# Antibody substitutions against a bacterial DUF2442 domain-containing protein

This site on a bacterial DUF2442 domain-containing protein posed a mixed chemical problem: an antibody Fv had to cover nonpolar helical surface, satisfy polar backbone along a strand and accommodate an acidic patch. All structures and binding changes here came from calculation, not from experiment.

Target: MIDVEVTDDELIVGLADGRVISAPLLWFPRLSYGTVAERNNFVIQRTSIHWPDLDEDIGVETLLLGRGLGERPESFQRWLEQRNKIYA

Starting Fv: VH: QVQLQESGPGLVKPSETLSLTCTVSGGSIFGDLLSWIRQPPGKGLEWIGYIYYVGIPYYNPSLKSRVTISVDTAKNQFSLNLNSVTAADTAVYYCARHEFVPGSLPVFHFVIDVWGQGTPVTVSS VL: DIVMTQSPLSLPVTPGEPASMSCRSSQSSVRRRRRRNLDWYLQKPGQSPQLLIYLASNQFSGVSDRFSGSGSGTNFTLKISRVEAEDVGVYYCMQRTQPLYTFGPGTKVDIK

Computed backbone of the complex, before any changes:
């Protein structure tokens, strides 16, 4: 991965081989809840993208499969509860 | 084969809350994007909102102040509450499921691929 | 904010002949990759809507190749190459702008 852009409704990733992958942002619930600053604070890793402020990792393989993360509702709700404590 | 069925009262008094439930059978709603859509008598379709299975709702701005959509993945159900109803809310109410389809790259798209049969709701004294 | 229009609102047809209808949006996406975010649905009498065409021109699974769509930006067209009696109903276009879904008013197709 060489380029990453998070828009108001997409995650857009440029690959080293020249492909561009776009995925709906709603597939990534934690990114969907993130502020613009949190969404833009990412680290490109060898096979994934990491968002430290959101505790989110998205792998190239996930993007290539063309489907959502499959996060369990309970996992998302726990994350959301912790986030609400920080912003409370 | 996934099937959706709306349930709830067919008659609601003005100023009260319209409450509907959609029960999904033949498949899990895990990973799904789920909609409520309505159609007033003799009129066109109006999207009310959708909810992603983890519980994140998105609403039509014209209804946002009065609408709540919720999901219960354990029961394989999602629900609509519409507050403070008037005669203008008289309609057939549909629940629906979205399917993700890849478009021409780099575009992804959600289509509404499965609709419930619809349930008529009348708002009347 | 988005206003969808469809023309004609009523379309009398003769079986075996072609038919055409149009859909116009008051807004287009500024993103080139979203200029084709328009779907077509058919609601047959007494039935729930069903998907025909997605992303302006892609036929949904199980839909006859008599149905074709075209267009981009604000102007879209649905064509039926040879009308059949079961094509009667109301045809709705719908444009998606995140998260909003906006339906057009429909084109009612009926036998002359």
């Amino acid at each position: 991965m060489i380029d990453v852009e998070v828009t108001d409704d997409e995650l857009i990733v440029g690959l080293a081989d020249g492909r561009v992958i776009s995925a709906p942002l709603l597939w990534f619930p934690r990114l969907s809840y993130g502020t613009v600053a949190e969404r833009n604070n990412f680290v490109i890793q060898r096979t994934s993208i990491h968002w430290p402020d959101l505790d989110e990792d998205i792998g190239v393989e996930t993007l290539l499969l063309g489907r959502g993360l499959g996060e369990r509702p309970e996992s998302f709700q726990r994350w959301l509860e912790q986030r609400n404590k920080i912003y409370a | 084969q996934v099937q959706l069925q709306e349930s709830g009262p067919g008659l609601v008094k003005p100023s009260e809350t319209l409450s509907l439930t959609c029960t999904v059978s033949g498949g899990s709603i895990f990973g799904d994007l789920l909609s409520w859509i309505r159609q007033p008598p003799g009129k066109g379709l109006e999207w009310i909102g959708y909810i992603y299975y983890v519980g994140i709702p998105y609403y039509n701005p014209s209804l946002k102040s009065r609408v709540t959509i919720s999901v219960d993945t354990a029961k394989n159900q999602f629900s609509l509450n519409l507050n403070s109803v008037t005669a203008a809310d008289t309609a057939v109410y549909y629940c629906a499921r979205h399917e993700f389809v890849p478009g021409s790259l780099p575009v992804f798209h959600f289509v509404i691929d499965v609709w419930g049969q619809g349930t008529p709701v009348t708002v009347s004294s | 904010d988005i206003v969808m229009t469809q023309s004609p609102l009523s379309l009398p047809v003769t079986p075996g002949e072609p038919a055409s209808m149009s859909c116009r949006s008051s807004q287009s996406s500024v993103r080139r990759r979203r200029r084709r975010n328009l779907d077509w649905y058919l609601q047959k009498p007494g039935q729930s809507p069903q998907l025909l065409i997605y992303l302006a021109s892609n036929q949904f699974s199980g839909v006859s190749d008599r149905f074709s769509g075209s267009g981009s930006g604000t102007n879209f067209t649905l064509k039926i190459s040879r009308v059949e009696a079961e094509d009667v109903g109301v045809y709705y276009c719908m444009q998606r702008t995140q998260p909003l879904y906006t339906f057009g008013p429909g084109t009612k197709v009926d036998i002359k």

Numbering ran sequentially along each chain. Each candidate was compared with the template, the best design up to that point, beginning with the starting Fv.

## Heavy-chain P102L/F108Y, light-chain R33Y

Heavy-chain P102L/F108Y with light-chain R33Y left predicted affinity about level, and the template stayed. Heavy-chain Y108 kept most of the phenylalanine's packing and added hydrogen bonds to the backbone of target S22 and L63, while position 102 remained unengaged. Light-chain Y33 reached target V20, but light-chain R31 left target T7.

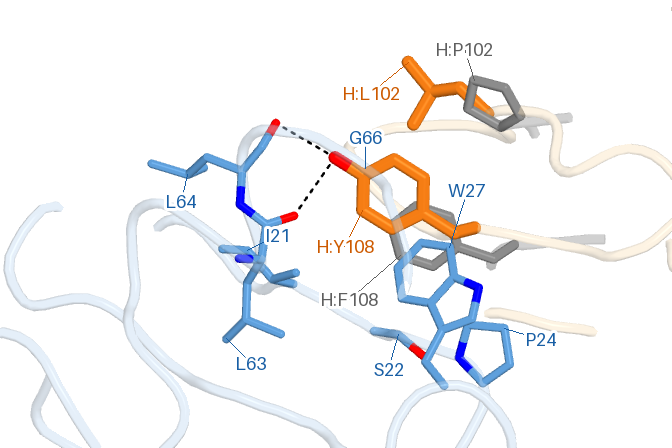
Heavy-chain F108Y/P102L near target S22, W27 and L63, with old side chains gray, new ones orange and target residues blue. Only one of the repeated predictions is pictured each time, with dashes for its possible hydrogen bonds; the text counts only contacts that most of the models share.

## Heavy-chain P106H, light-chain R31K

Heavy-chain P106H with light-chain R31K was predicted to strengthen binding and became the template. The proline had only grazed the target strand; histidine packed against I21 and paired backbones with S22, plausibly helped by the amide hydrogen that proline lacks. Light-chain K31 replaced arginine's packing on target T7 with salt bridges to D8 and D9. Either substitution could have contributed.

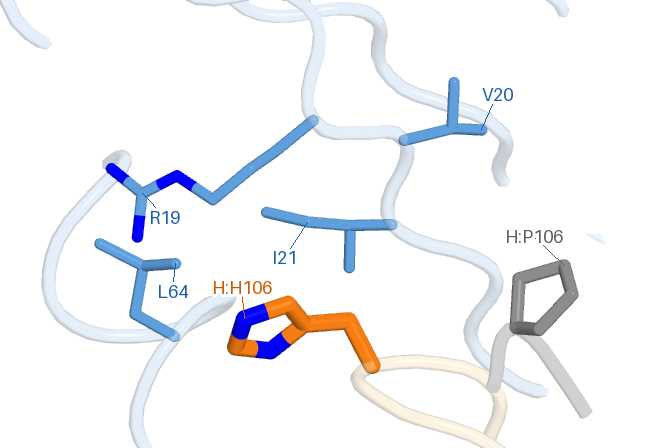
Heavy-chain P106H beside target R19, V20, I21 and L64, with the old binder overlaid.

## Heavy-chain V54R, light-chain R34Y

Predicted affinity fell steeply with heavy-chain V54R and light-chain R34Y. Valine had nestled among target P29, P73 and F76, a nonpolar cluster probably ill suited to a long, charged side chain. Light-chain R34 had bonded to target E10 and S22. The candidate could not be placed reliably, leaving its contacts unknown.

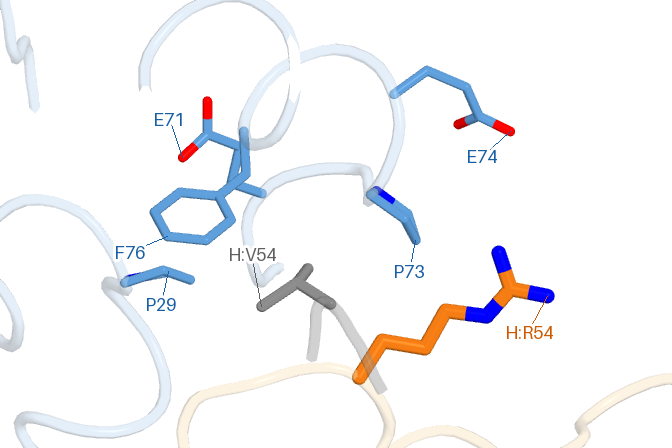
Heavy-chain V54R near target P29, P73 and F76.

## Heavy-chain F30H/Y52H/H106W

The calculation strongly disfavored heavy-chain F30H/Y52H/H106W. H30 hydrogen-bonded to the backbone of target G70, and W106 spread onto target R19 and L64. H52, however, traded tyrosine's packing on target L26 and W27 for a backbone-directed hydrogen bond to L26. That lost nonpolar cover may have outweighed the additions.

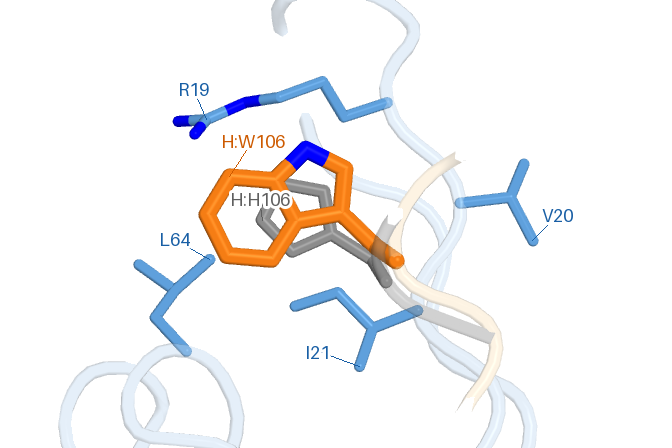
Heavy-chain H106W beside target R19, V20, I21 and L64.

## Light-chain R32H/R35Y

Light-chain R32H/R35Y was computed to be unfavorable. Neither arginine had held the target steadily, and of the replacements only Y35 brushed target E10. Neighboring light-chain R34 lost its hold on target E10 and S22, suggesting an indirect effect through loop shape or reduced positive charge.

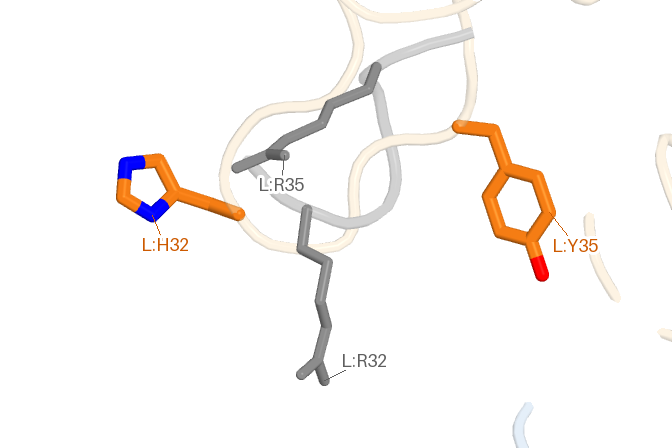
Light-chain R32H/R35Y with the old binder overlaid and no target residue close enough to draw.

## Heavy-chain L34F/V107T

Heavy-chain L34F/V107T was predicted to weaken binding. Position 34 made no lasting contact either way, and threonine gave up valine's packing on target S22. Heavy-chain F108 gained target E10 and A23 but lost W27, G66 and its backbone bond to S22, perhaps a poor exchange.

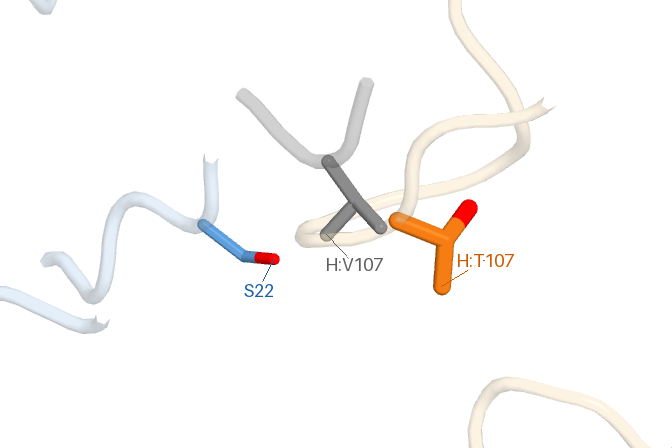
Heavy-chain V107T beside target S22.

## Heavy-chain F108Y, light-chain R33K

With heavy-chain F108Y and light-chain R33K, predicted affinity dropped. Tyrosine merely reproduced the phenylalanine's contacts. Light-chain K33 left target I12 for T7 and a salt bridge with E10, while light-chain R34 lost E10 and S22. The lysine thus seemed to displace an existing charge pair rather than add one.

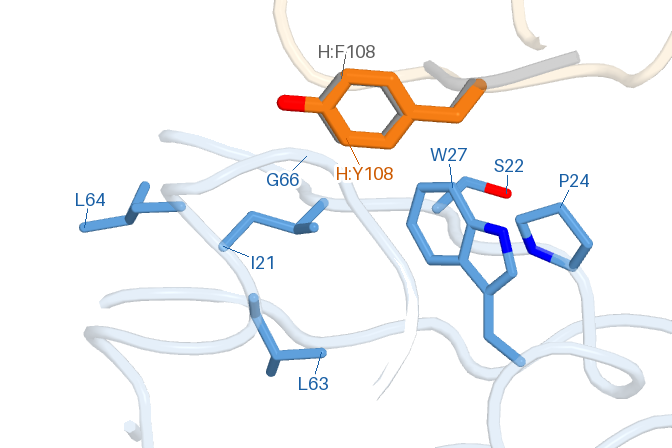
Heavy-chain F108Y near target S22, W27 and G66.

## Heavy-chain P102F/G103L/F110A

Heavy-chain P102F/G103L/F110A was favored by the calculation and was carried forward. F102 reached target W27, which proline had not, while A110 surrendered packing on target P24 and L26; L103 stayed clear. Heavy-chain L105 took over target I21 and S22 from H106, which moved to target V20. The benefit may have come from this reseating of CDR-H3, though no substitution was isolated.

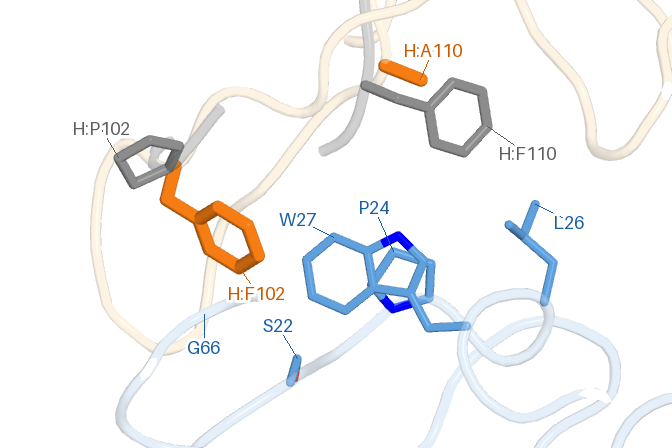
Heavy-chain P102F/F110A near target P24, L26 and W27.

## Heavy-chain V107T, light-chain S29L

The calculation disfavored heavy-chain V107T with light-chain S29L. Neither position touched the target steadily before or after, so any effect was presumably indirect. Light-chain R35 gained a salt bridge to target E10, but light-chain K31 lost target D8, heavy-chain L105 lost target I21, and heavy-chain T73 left target P73.

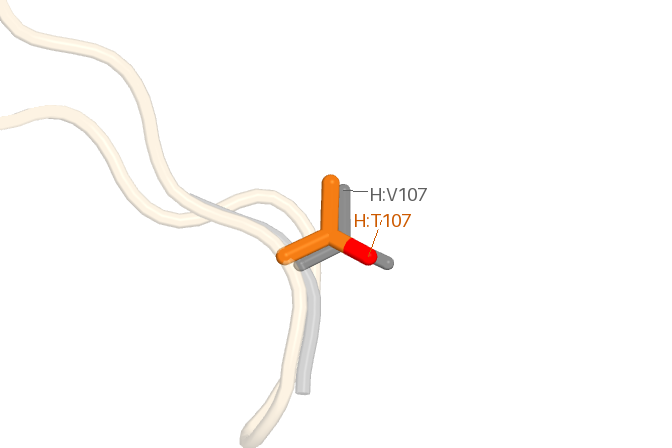
Heavy-chain V107T, with no target residue close enough to draw.

## Heavy-chain E99N/V111G

Predicted affinity rose with heavy-chain E99N/V111G, which became the template. Neither position contacted the target, old or new. Yet heavy-chain F102 moved from target W27 to L64, L65 and G66, and heavy-chain V107 now lay against target S22 and W27, where F108 had once been. Removing a charge and adding a flexible glycine may have let the loop settle differently.

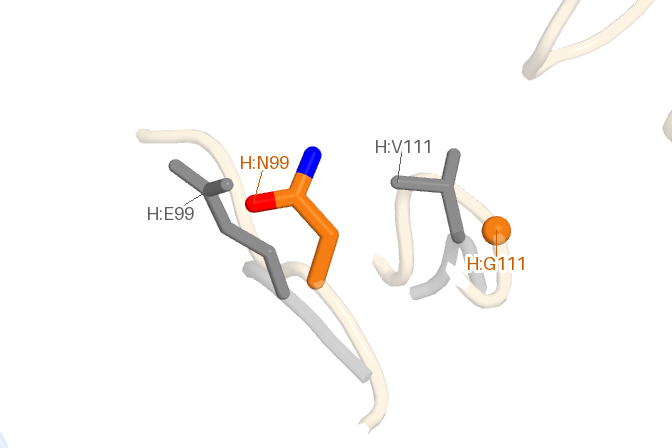
Heavy-chain E99N/V111G, with no target residue close enough to draw.

## Heavy-chain V107T, light-chain R32H

Heavy-chain V107T with light-chain R32H was computed to be strongly unfavorable. Valine had paired backbones with target S22 and packed against A23, P24, W27 and G66; the similarly sized but polar threonine kept none of this. Heavy-chain F102 slid back to target W27, apparently undoing the loop rearrangement. Light-chain position 32 remained out of contact.

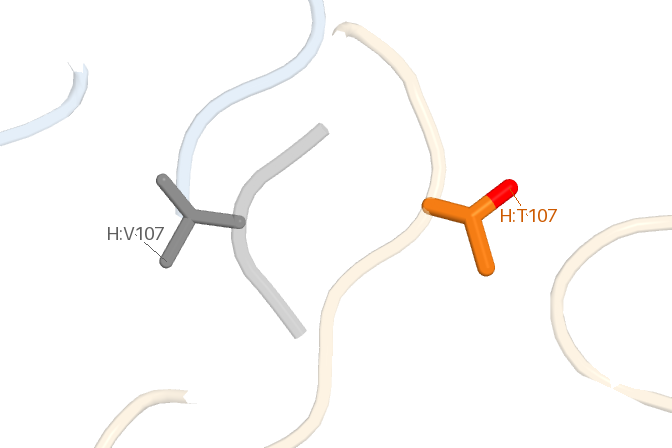
Heavy-chain V107T with the old binder overlaid and no target residue close enough to draw.

## Heavy-chain S104E/V107T, light-chain R32H

Heavy-chain S104E/V107T with light-chain R32H made little difference to predicted binding, so the template was retained. This time heavy-chain T107 held target S22, P24 and W27, showing that threonine could fit. Only S104E distinguished this candidate from the previous one, but glutamate, like serine, just skimmed target V20, so its contacts did not explain the recovery.

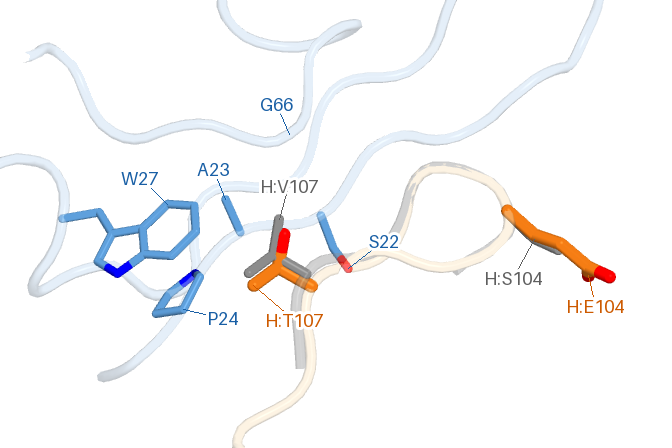
Heavy-chain V107T/S104E near target S22, P24 and W27.

## Heavy-chain Y53P/S104N

Heavy-chain Y53P/S104N was predicted to weaken binding greatly. Tyrosine had packed against target E71 and P73 and hydrogen-bonded to the E71 backbone; proline did neither. Heavy-chain Y52 and V54 also lost target P29, suggesting wider disruption of CDR-H2. N104 remained only marginally in touch with target V20.

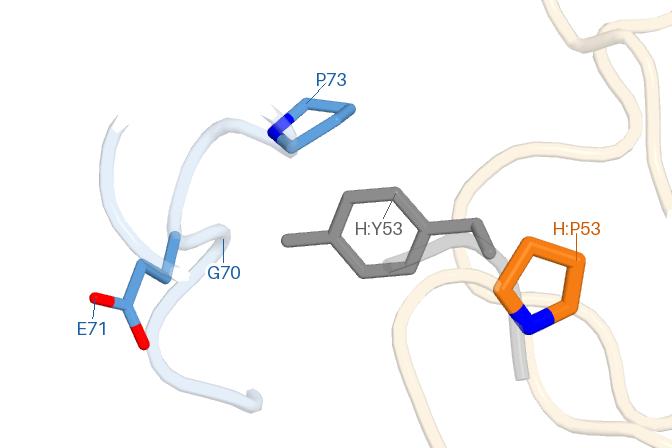
Heavy-chain Y53P near target G70, E71 and P73.

## Heavy-chain Y53V/G55P, light-chain R33H

For heavy-chain Y53V/G55P with light-chain R33H, predicted affinity fell sharply. Valine, lacking tyrosine's reach and hydroxyl, lost target E71 and P73. P55 only brushed target P73, and its rigidity may have strained the loop, since heavy-chain Y52 and V54 also shed contacts. Light-chain H33 lost arginine's salt bridge to target E10 and packing on I12.

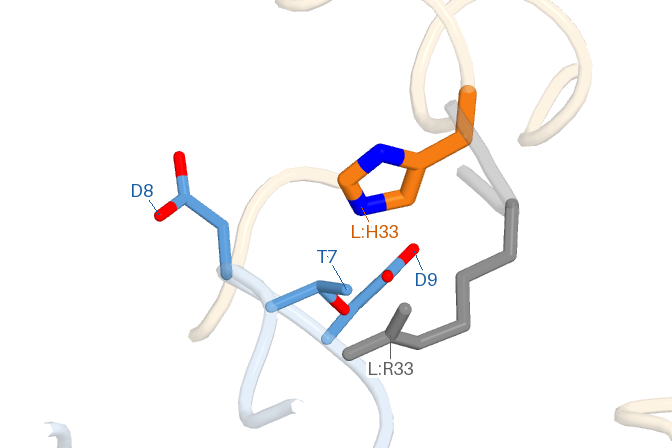
Light-chain R33H near target T7, D8 and D9, with the old binder overlaid.

## Heavy-chain G55N, light-chain R33M

Heavy-chain G55N with light-chain R33M was heavily disfavored by the calculation. Glycine had scarcely met target Q77; asparagine made a backbone hydrogen bond to it and packed on P73. The pose shifted, however, separating heavy-chain F30, Y52 and Y53 from target G70, P29 and E71, respectively. Uncharged light-chain M33 also lost target E10 and I12, so either substitution could have been responsible.

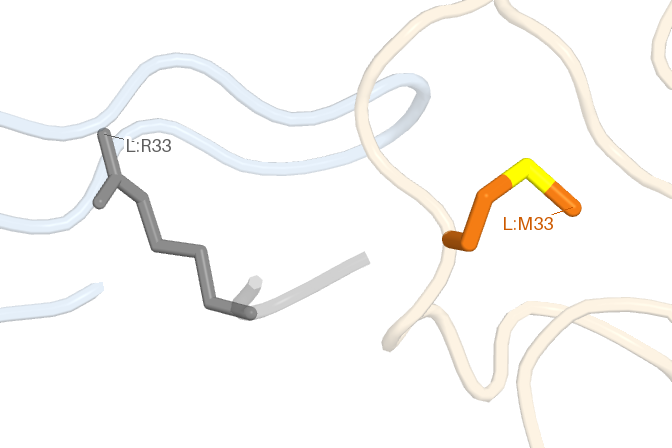
Light-chain R33M with the old binder overlaid and no target residue close enough to draw.

## The resulting design

The best design carried heavy-chain E99N/P102F/G103L/P106H/F110A/V111G and light-chain R31K. Its predicted binding was far stronger than that of the starting Fv, and its interface was modelled confidently.

Final Fv: VH: QVQLQESGPGLVKPSETLSLTCTVSGGSIFGDLLSWIRQPPGKGLEWIGYIYYVGIPYYNPSLKSRVTISVDTAKNQFSLNLNSVTAADTAVYYCARHNFVFLSLHVFHAGIDVWGQGTPVTVSS VL: DIVMTQSPLSLPVTPGEPASMSCRSSQSSVKRRRRRNLDWYLQKPGQSPQLLIYLASNQFSGVSDRFSGSGSGTNFTLKISRVEAEDVGVYYCMQRTQPLYTFGPGTKVDIK

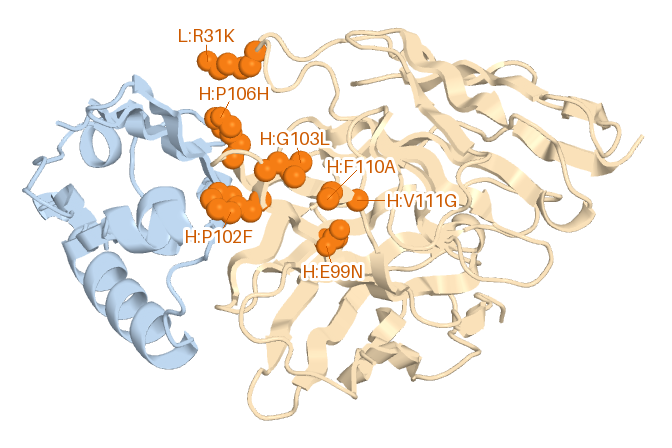
The final complex, with the target pale blue, the binder pale orange and side chains that differ from the start as orange spheres.

## What the predictions favored

On the target's helical surface around L26, W27, P29, P73 and F76, the predictions favored aromatic heavy-chain Y52 and Y53 beside nonpolar V54, I56 and F100, with glycine retained at 55. Every candidate that altered heavy-chain positions 52 to 55 fared much worse, although always alongside other substitutions.

Along the target strand, they favored backbone pairing with S22, supplied by heavy-chain L105 and V107, whose aliphatic side chains covered target I21, P24 and W27. Heavy-chain H106 added a hydrogen bond to S22, and aromatic F102 covered target L64 to G66. Small heavy-chain residues at 110 and 111 accompanied this arrangement without touching the target.

At acidic target D9 and E10, they favored positive charge, ultimately from light-chain R34 and R33. Changes to avoid, on these predictions, were those that disturbed CDR-H2, unseated CDR-H3 or broke these salt bridges, even when the substituted residue gained contacts of its own.